The target was an RNA helicase from a bony vertebrate (Euteleostomi), possibly a single domain of it, with the sequence: MRDPIRILVKKEELTLEGIRQFYINVEREEWKLDTLCDLYETLTITQAVIFINTRRKVDWLTEKMHARDFTVSAMHGDMDQKERDVIMREFRSGSSRVLITTDLLARGIDVQQVSLVINYDLPTNRENYIHRIGRGGRFGRKGVAINMVTEDDKRTLRDIESFYNTSIEEMPLNVADLI

The starting design was a 66-residue minibinder with the sequence: PITEEDISRFVVLHKLRKLRNRLREARKNGDKKKAKKAVRKAKKLMRKYPKFFDQKYFEDLEKDFQ

Co-folded model of the target and the binder:
Amino acid sequence: MRDPIRILVKKEELTLEGIRQFYINVEREEWKLDTLCDLYETLTITQAVIFINTRRKVDWLTEKMHARDFTVSAMHGDMDQKERDVIMREFRSGSSRVLITTDLLARGIDVQQVSLVINYDLPTNRENYIHRIGRGGRFGRKGVAINMVTEDDKRTLRDIESFYNTSIEEMPLNVADLI
Amino acid sequence: PITEEDISRFVVLHKLRKLRNRLREARKNGDKKKAKKAVRKAKKLMRKYPKFFDQKYFEDLEKDFQ
Repeated sequence: MRDPIRILVKKEELTLEGIRQFYINVEREEWKLDTLCDLYETLTITQAVIFINTRRKVDWLTEKMHARDFTVSAMHGDMDQKERDVIMREFRSGSSRVLITTDLLARGIDVQQVSLVINYDLPTNRENYIHRIGRGGRFGRKGVAINMVTEDDKRTLRDIESFYNTSIEEMPLNVADLI
Repeated sequence: PITEEDISRFVVLHKLRKLRNRLREARKNGDKKKAKKAVRKAKKLMRKYPKFFDQKYFEDLEKDFQ
């Protein structure tokens, strides 16, 4: 009689192997918005999902990014299913490249080309981490997951690493980029 | 596709943003020692990675100390 918990952890470890997992030490919550905008401007983003823990904060971030002339879409709780289907269709086709959502609203999203997942908020339930970032990796493809971490989040980040037996490294500065 | 150069450019700019935030906080608190330290570190960072900065960005940083 094998331990079913051990089997589930090993499956999750295999899912994560194709995904480059980073964190950004943002230090303070109020600095996250500027940091996200810096990511948007510096990385070559083909498609990204940004996870936030509450629907109200999704709405807040969406408004703030639109005010800075960033093109983003959002899933939020006031949408009916027809509206959500339109947003998902546009995201799958590549007409919309950046989607802001919560864990609940992201359930059932099957997105083929997601190359980047950003945890604007770390998941409050560590079991949601795999559901969030497994979207950034497919067989034979490199996915990237970036976790925005405040000083208060460091224990949570290490708990996630331990739970999944994985490594989440600070975003690196490679010497080759001096050229 | 996200390249190693993209990641490194972000990291350098992120380090600089943290230094600007610390500088603004030091000025608000009247802490000239911390303000000078932040400027020194920012200038060192820009000299080490000049590819990621232009003259206007460097001049804008120096104006924050006037």

All structures and effects on binding described here came from computation, not experiment.

The site combined a helical face of the target, from Trp31 to Thr42, with strand residues including Phe22 and Ile24 and a terminal stretch beginning at Met171. The binder met it mainly through its first helix. Each mutant was made from and compared with the baseline, the best design up to that point, which was initially the starting design.

## Binder positions 9 and 52

With phenylalanine in place of Arg9 and glutamate in place of Phe52, predicted affinity was lower. The new ring lay against the target's Thr42, as the arginine had, and position 52 made no lasting contact in either form. Elsewhere some contacts formed, but binder Arg17 lost its salt bridge to the target's Asp34 and binder Ser8 its hydrogen bond to the target's Asn174. These indirect losses may have been responsible.

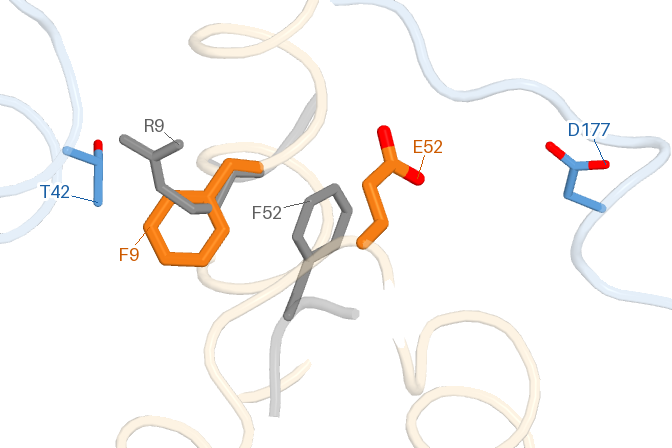
Phenylalanine in place of Arg9 and glutamate in place of Phe52, with old side chains in gray, new ones in orange and the target's Thr42 and Asp177 in blue. The close-ups each come from a single predicted structure, whose polar contacts are dashed; only those that persist from model to model count as bonds in the text.

## Binder positions 8 and 11

Isoleucine in place of Ser8, together with glutamate in place of Val11, gave much lower predicted affinity. The binder could no longer be placed reliably. The serine had hydrogen-bonded to the backbone of the target's Asn174, which an isoleucine side chain cannot do. The valine had rested on the target's Met171, a nonpolar surface probably ill suited to a charge.

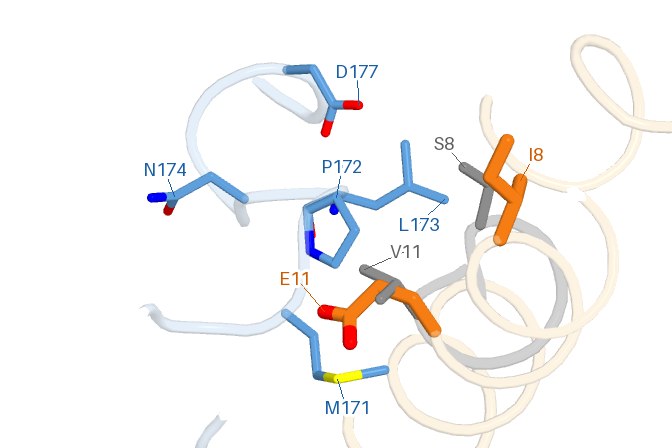
Isoleucine in place of Ser8 and glutamate in place of Val11, near target residues Met171 to Asn174.

## Binder positions 10 and 25

The next mutant had methionine in place of Phe10 and lysine in place of Glu25, and its predicted affinity was far lower. The phenylalanine had nestled among the target's Ile24, Thr35, Asp38, Leu39 and Met171. Methionine kept only the last two, reaching instead toward Thr42, Leu116 and Ile146 as the binder shifted. The charge reversal at position 25 also removed a salt bridge to the target's Arg28, so either replacement could have contributed.

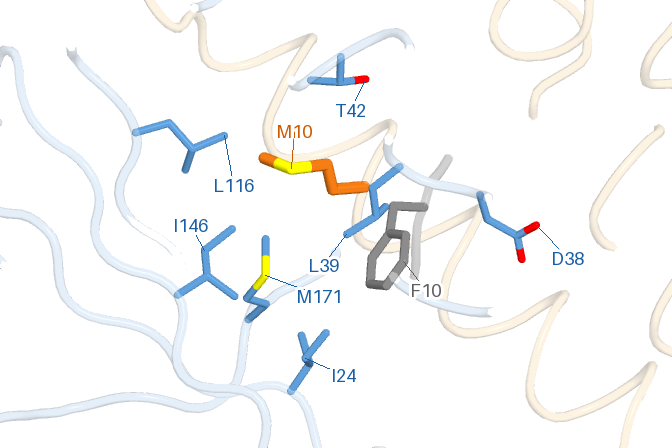
Methionine in place of Phe10, among the target's Ile24, Leu39, Thr42, Leu116, Ile146 and Met171.

## Binder positions 10 and 17

Tyrosine in place of Phe10 and lysine in place of Arg17 lowered predicted affinity sharply. No dependable binding pose emerged. Both replacements looked conservative, but tyrosine brought a hydroxyl to a largely nonpolar pocket, and lysine lacked the broad guanidinium group with which arginine had bridged the target's Asp34 and Asp38.

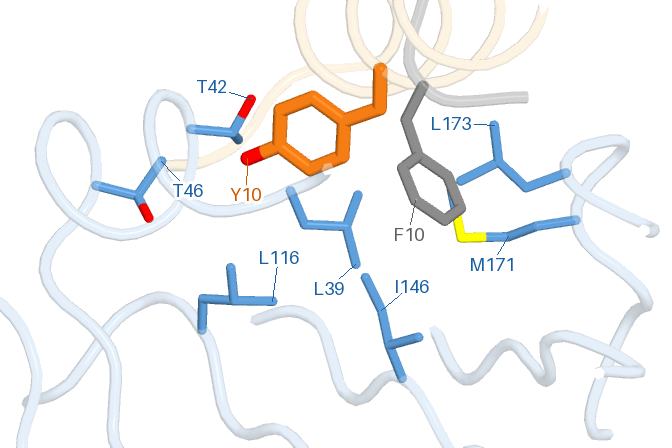
Tyrosine in place of Phe10, with the target's Leu39, Thr42, Leu116, Ile146 and Met171.

## Binder positions 8 and 14

Predicted affinity was also much lower with tryptophan in place of Ser8 and threonine in place of His14. The binder's position became uncertain. Tryptophan may have been too bulky beside the target's Asn174, while threonine was perhaps too short to reproduce the histidine's packing against the target's Ile24 and its hydrogen bond to the Asn25 backbone.

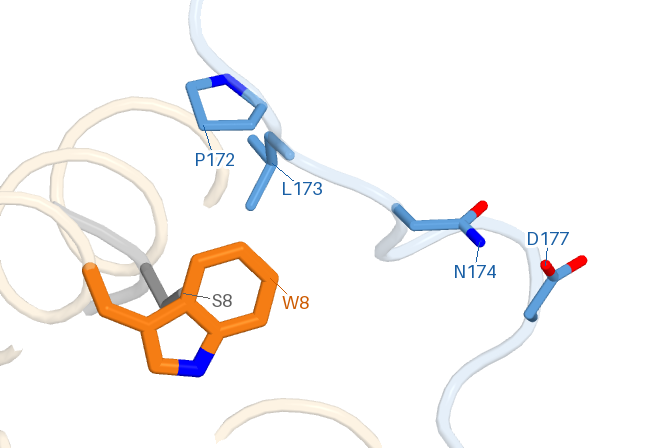
Tryptophan in place of Ser8, beside the target's Pro172, Leu173, Asn174 and Asp177.

## Binder positions 11 and 49

A mutant with isoleucine in place of Val11 and tryptophan in place of Tyr49 had far lower predicted affinity. Yet both larger side chains touched more of the target: isoleucine added Pro172 and Leu173 to Met171, and tryptophan added Val175 to Leu173 and Leu178. Binder Ile7 lost touch with the target's Pro172, but the contacts did not explain so large a decline.

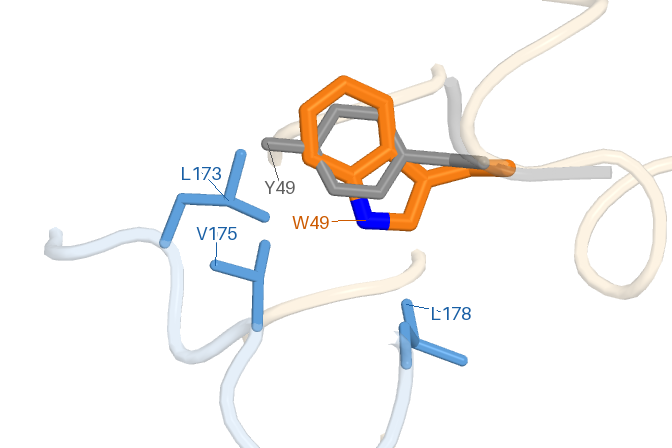
Tryptophan in place of Tyr49, with the target's Leu173, Val175 and Leu178.

## Binder positions 2 and 4

When tyrosine was put in place of both Ile2 and Glu4, predicted affinity fell steeply. The complex had no trustworthy arrangement. The isoleucine had fitted against the target's Leu43, Leu116 and Val144, where a long aromatic side chain may not have had room. The glutamate had hydrogen-bonded to the target's Asn174 and formed a salt bridge with Arg20, which neutral tyrosine could not maintain.

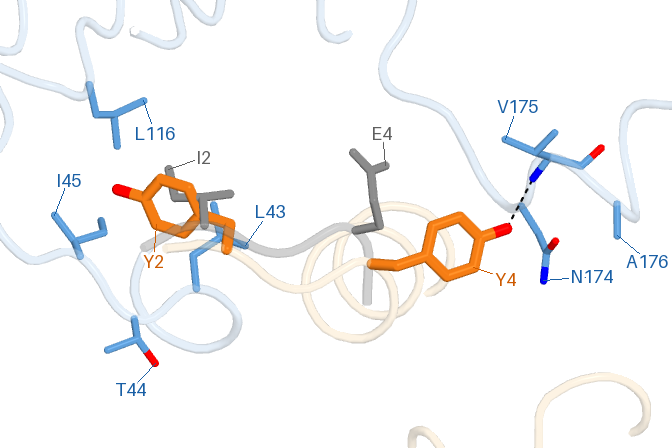
Tyrosine in place of Ile2 and of Glu4, near the target's Leu43, Thr44, Leu116 and Asn174.

## Binder positions 8 and 17

Threonine in place of Ser8 and glutamine in place of Arg17 resulted in much lower predicted affinity. Again the pose was unresolved. Threonine retained a hydroxyl, whereas glutamine removed the positive charge facing the target's Asp34 and Asp38. The lost charge was a plausible cause, although every mutant altered at position 8 had fared similarly, so the added methyl group could not be excused.

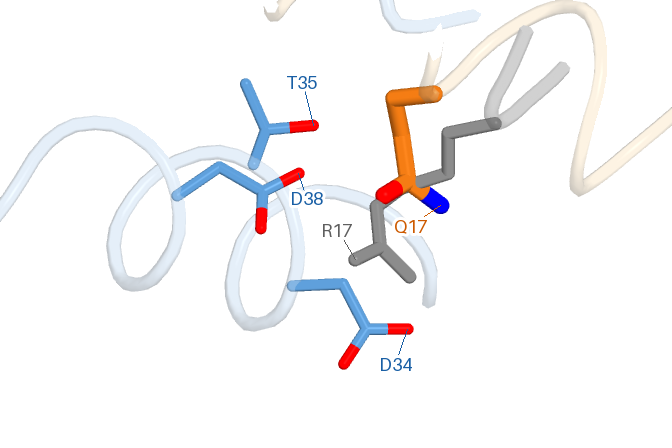
Glutamine in place of Arg17, opposite the target's Asp34, Thr35 and Asp38.

## Binder positions 10 and 17 with histidine

With histidine in place of both Phe10 and Arg17, predicted affinity was far below the baseline's. No convincing pose was found. Being polar and mostly uncharged at neutral pH, histidine probably suited neither the pocket around the target's Leu39 and Met171 nor the acidic pair of Asp34 and Asp38.

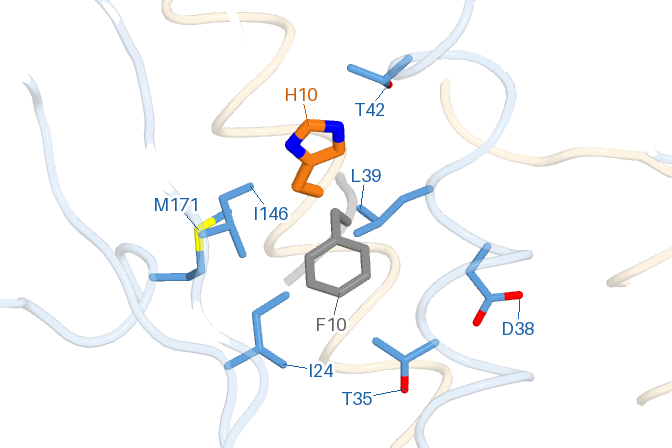
Histidine in place of Phe10, among the target's Ile24, Thr35, Asp38, Leu39 and Met171.

## Binder positions 6 and 13

Glutamate in place of Asp6 and lysine in place of Leu13 gave higher predicted affinity. The longer glutamate kept the contact with the target's Leu43 and the hydrogen bonds to Thr44 and its backbone, while also packing against that threonine. The leucine had only grazed the target's Thr42, but lysine lay along Asp38 and formed salt bridges with it and Glu41. Both changes plausibly helped, despite binder Arg9 leaving the target's Thr42. This mutant became the baseline.

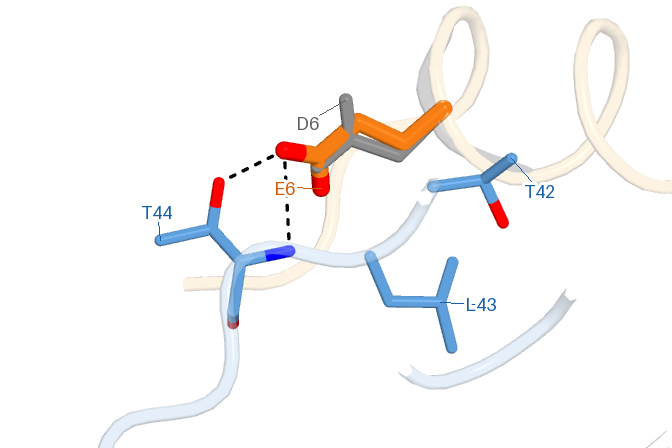
Glutamate in place of Asp6, beside the target's Thr42, Leu43 and Thr44.

## Binder positions 6 and 21

Predicted affinity was lower with threonine in place of Glu6 and phenylalanine in place of Asn21. Threonine, apparently too short, merely brushed target residues Thr42 to Thr44 and made none of the glutamate's hydrogen bonds. Binder Ile2 also lost contact with the target's Leu43. Phenylalanine rested on the target's Trp31 as asparagine had, which made position 6 the likelier cause.

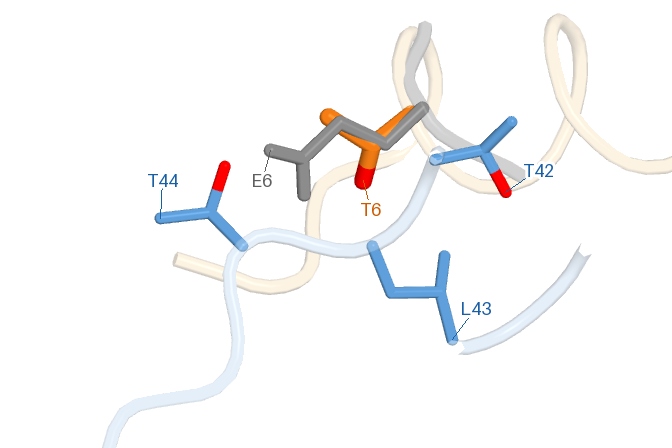
Threonine in place of Glu6, with the target's Thr42, Leu43 and Thr44.

## Binder positions 11 and 49 with polar residues

The combination of glutamate in place of Val11 and serine in place of Tyr49 left predicted affinity much lower. Glutamate stayed on the target's Met171 but exchanged Leu173 for Pro172, and serine had no stable contact where tyrosine had covered Leu173 and Leu178. Binder Ser8 also lost its hydrogen bond to the target's Asn174. Stripping hydrophobic cover from this stretch was probably costly.

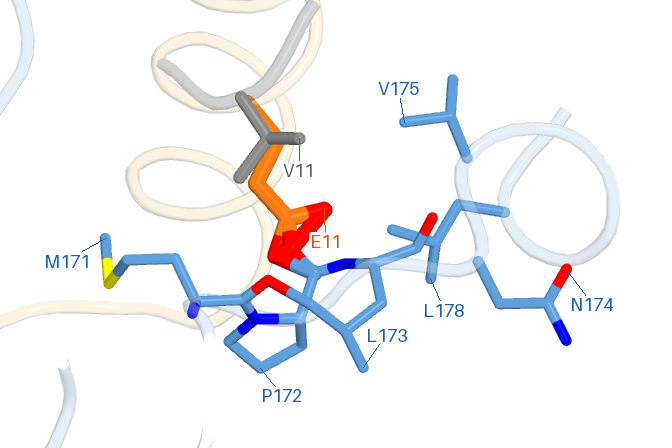
Glutamate in place of Val11, near the target's Met171, Pro172 and Leu173.

## Binder positions 13 and 48

Arginine in place of Lys13 and valine in place of Lys48 left predicted affinity essentially unchanged. Arginine preserved the salt bridges to the target's Asp38 and Glu41 and added packing on Glu41 and Thr42, while position 48 remained clear of the target. Either long, positive side chain seemed to serve at position 13. The baseline was retained.

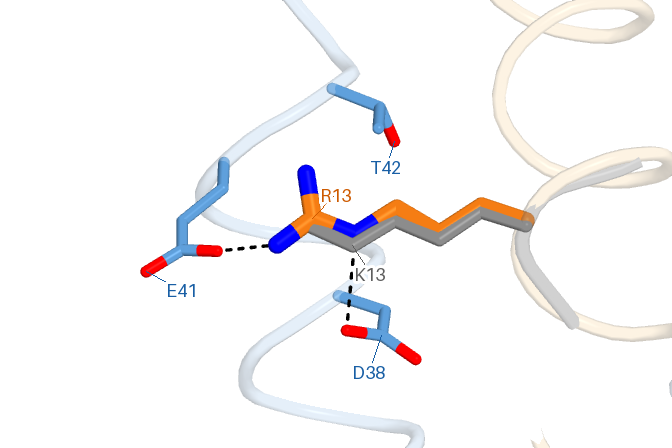
Arginine in place of Lys13, facing the target's Asp38, Glu41 and Thr42.

## Binder positions 10 and 13

A mutant carrying leucine in place of Phe10 and serine in place of Lys13 showed lower predicted affinity. Leucine kept the target's Asp38, Leu39 and Met171 but traded Ile24 and Thr35 for Thr42 and Leu43. Serine lost the salt bridges to the target's Asp38 and Glu41. Altered pocket filling and lost charge could both have mattered.

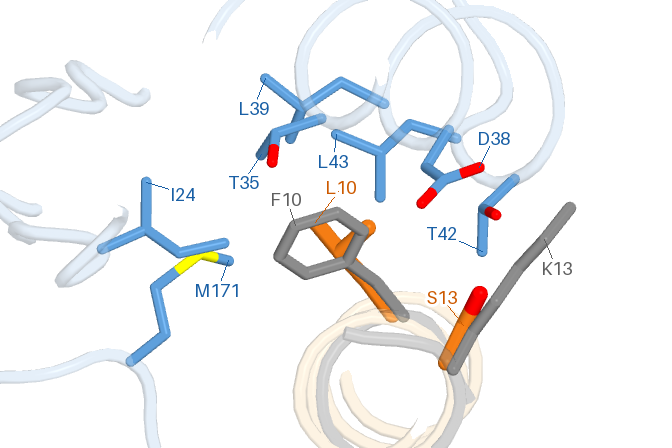
Leucine in place of Phe10 and serine in place of Lys13, with the target's Ile24, Thr35, Asp38, Leu39, Thr42 and Leu43.

## Binder positions 10 and 17 with leucine and lysine

Leucine in place of Phe10, now with lysine in place of Arg17, likewise gave lower predicted affinity. Leucine made the same contacts as before, and lysine paired with the target's Asp38 but not Asp34. A defined pose survived, unlike in the earlier tyrosine and lysine mutant. This hinted that the pocket tolerated a smaller nonpolar residue better than an added hydroxyl, although the baselines differed.

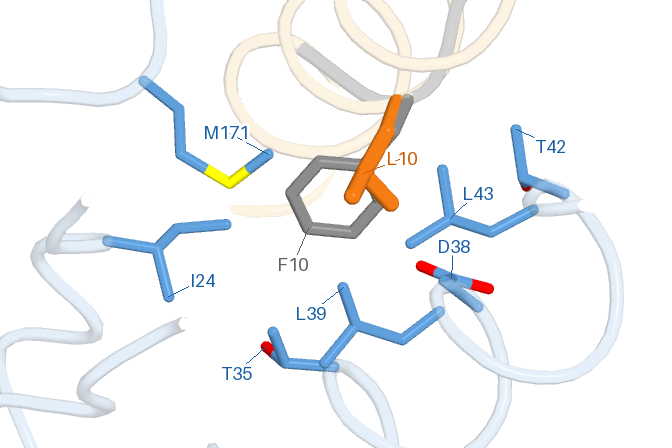
Leucine in place of Phe10, among the target's Ile24, Thr35, Asp38, Leu39, Thr42, Leu43 and Met171.

## Binder positions 1 and 22

With glycine in place of Pro1 and histidine in place of Arg22, predicted affinity was higher. Neither residue at position 1 engaged the target consistently. Histidine exchanged the arginine's salt bridge to the target's Glu27 for a hydrogen bond and also packed against Trp31. That ring contact was a plausible source of the gain, though it was not tested alone. Both replacements passed into the new baseline.

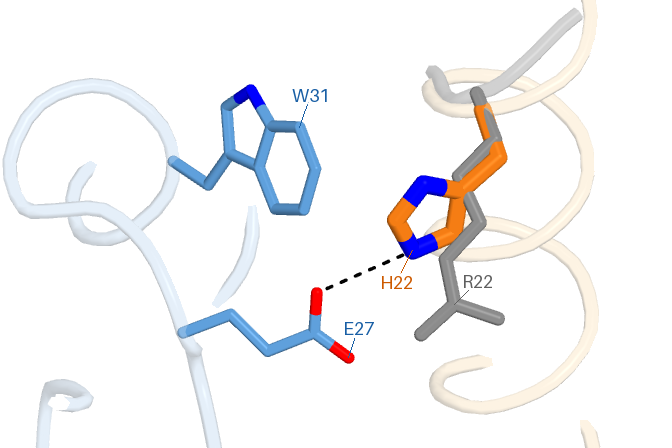
Histidine in place of Arg22, beside the target's Glu27 and Trp31.

## Binder positions 42 and 62

Predicted affinity was about the same with glycine in place of Ala42 and lysine in place of Glu62. These positions, in the binder's second and third helices, had no persistent target contacts before or after. Binder Glu4 no longer lay close to the target's like-charged Asp177, without evident benefit, and the baseline stood.

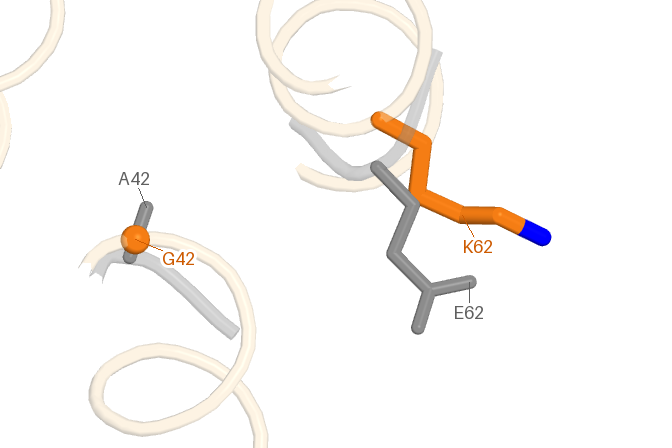
Glycine in place of Ala42 and lysine in place of Glu62, with no target residue near enough to be shown.

## Binder positions 11 and 13

Isoleucine in place of Val11 and tyrosine in place of Lys13 lowered predicted affinity. Isoleucine touched the target's Met171 and Leu173 just as valine had, whereas tyrosine rested on Thr42 and gave up the salt bridges to Asp38 and Glu41. Binder Ile2 and Ile7 also lost contacts with the target's Arg20 and Phe22, respectively. The missing charge was a likely factor, although the other mutant with Ile11 had also declined.

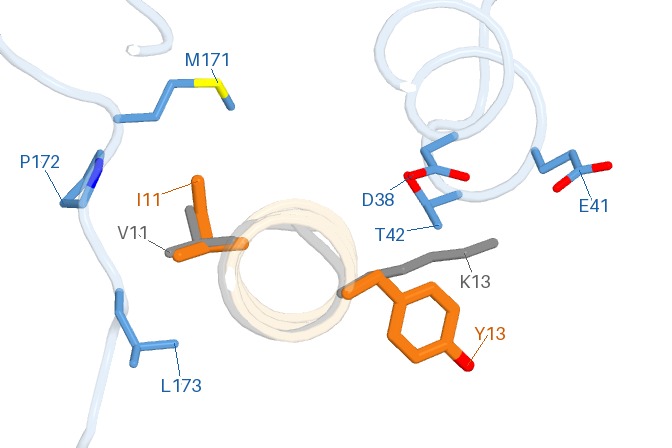
Isoleucine in place of Val11 and tyrosine in place of Lys13, with the target's Asp38, Glu41, Thr42, Met171 and Leu173.

## The resulting design

The best design overall carried Gly1, Glu6, Lys13 and His22. Its interface was modelled with confidence, and its predicted affinity was higher than that of the starting design. Its sequence was: GITEEEISRFVVKHKLRKLRNHLREARKNGDKKKAKKAVRKAKKLMRKYPKFFDQKYFEDLEKDFQ

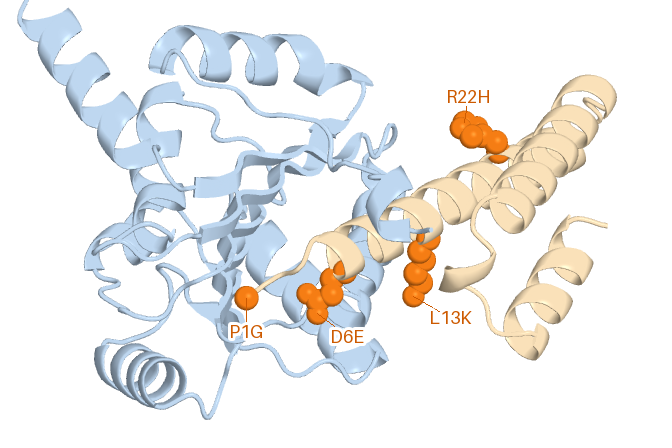
The final complex, with the target in pale blue, the binder in pale orange and side chains that differ from the start as orange spheres.

## What the target wanted from a binder

Because replacements were always paired, preferences at single positions remained inferences. The predictions favored a first helix with a hydrophobic center: Phe10 in the pocket bounded by the target's Ile24, Leu39 and Met171, supported by aliphatic residues at binder positions 2, 7, 11 and 12, and by Tyr49 over the target's Leu173 and Leu178.

Alongside it, they favored positive charge toward the target's Asp34, Asp38 and Glu41, from arginine at binder position 17 and lysine or arginine at 13. Glutamate at 6 suited the target's Thr44, and histidine at 22 suited its Glu27 and Trp31. Binder Glu4, His14, Lys18 and Glu25 supplied further polar contacts that the best design retained.

The predictions argued against replacing Phe10 or Arg17, even conservatively, enlarging Ser8, shortening position 6 to threonine or removing the charge at 13. They also disfavored both bulkier and more polar substitutes at 11 and 49, where touching more of the target did not in itself raise predicted affinity.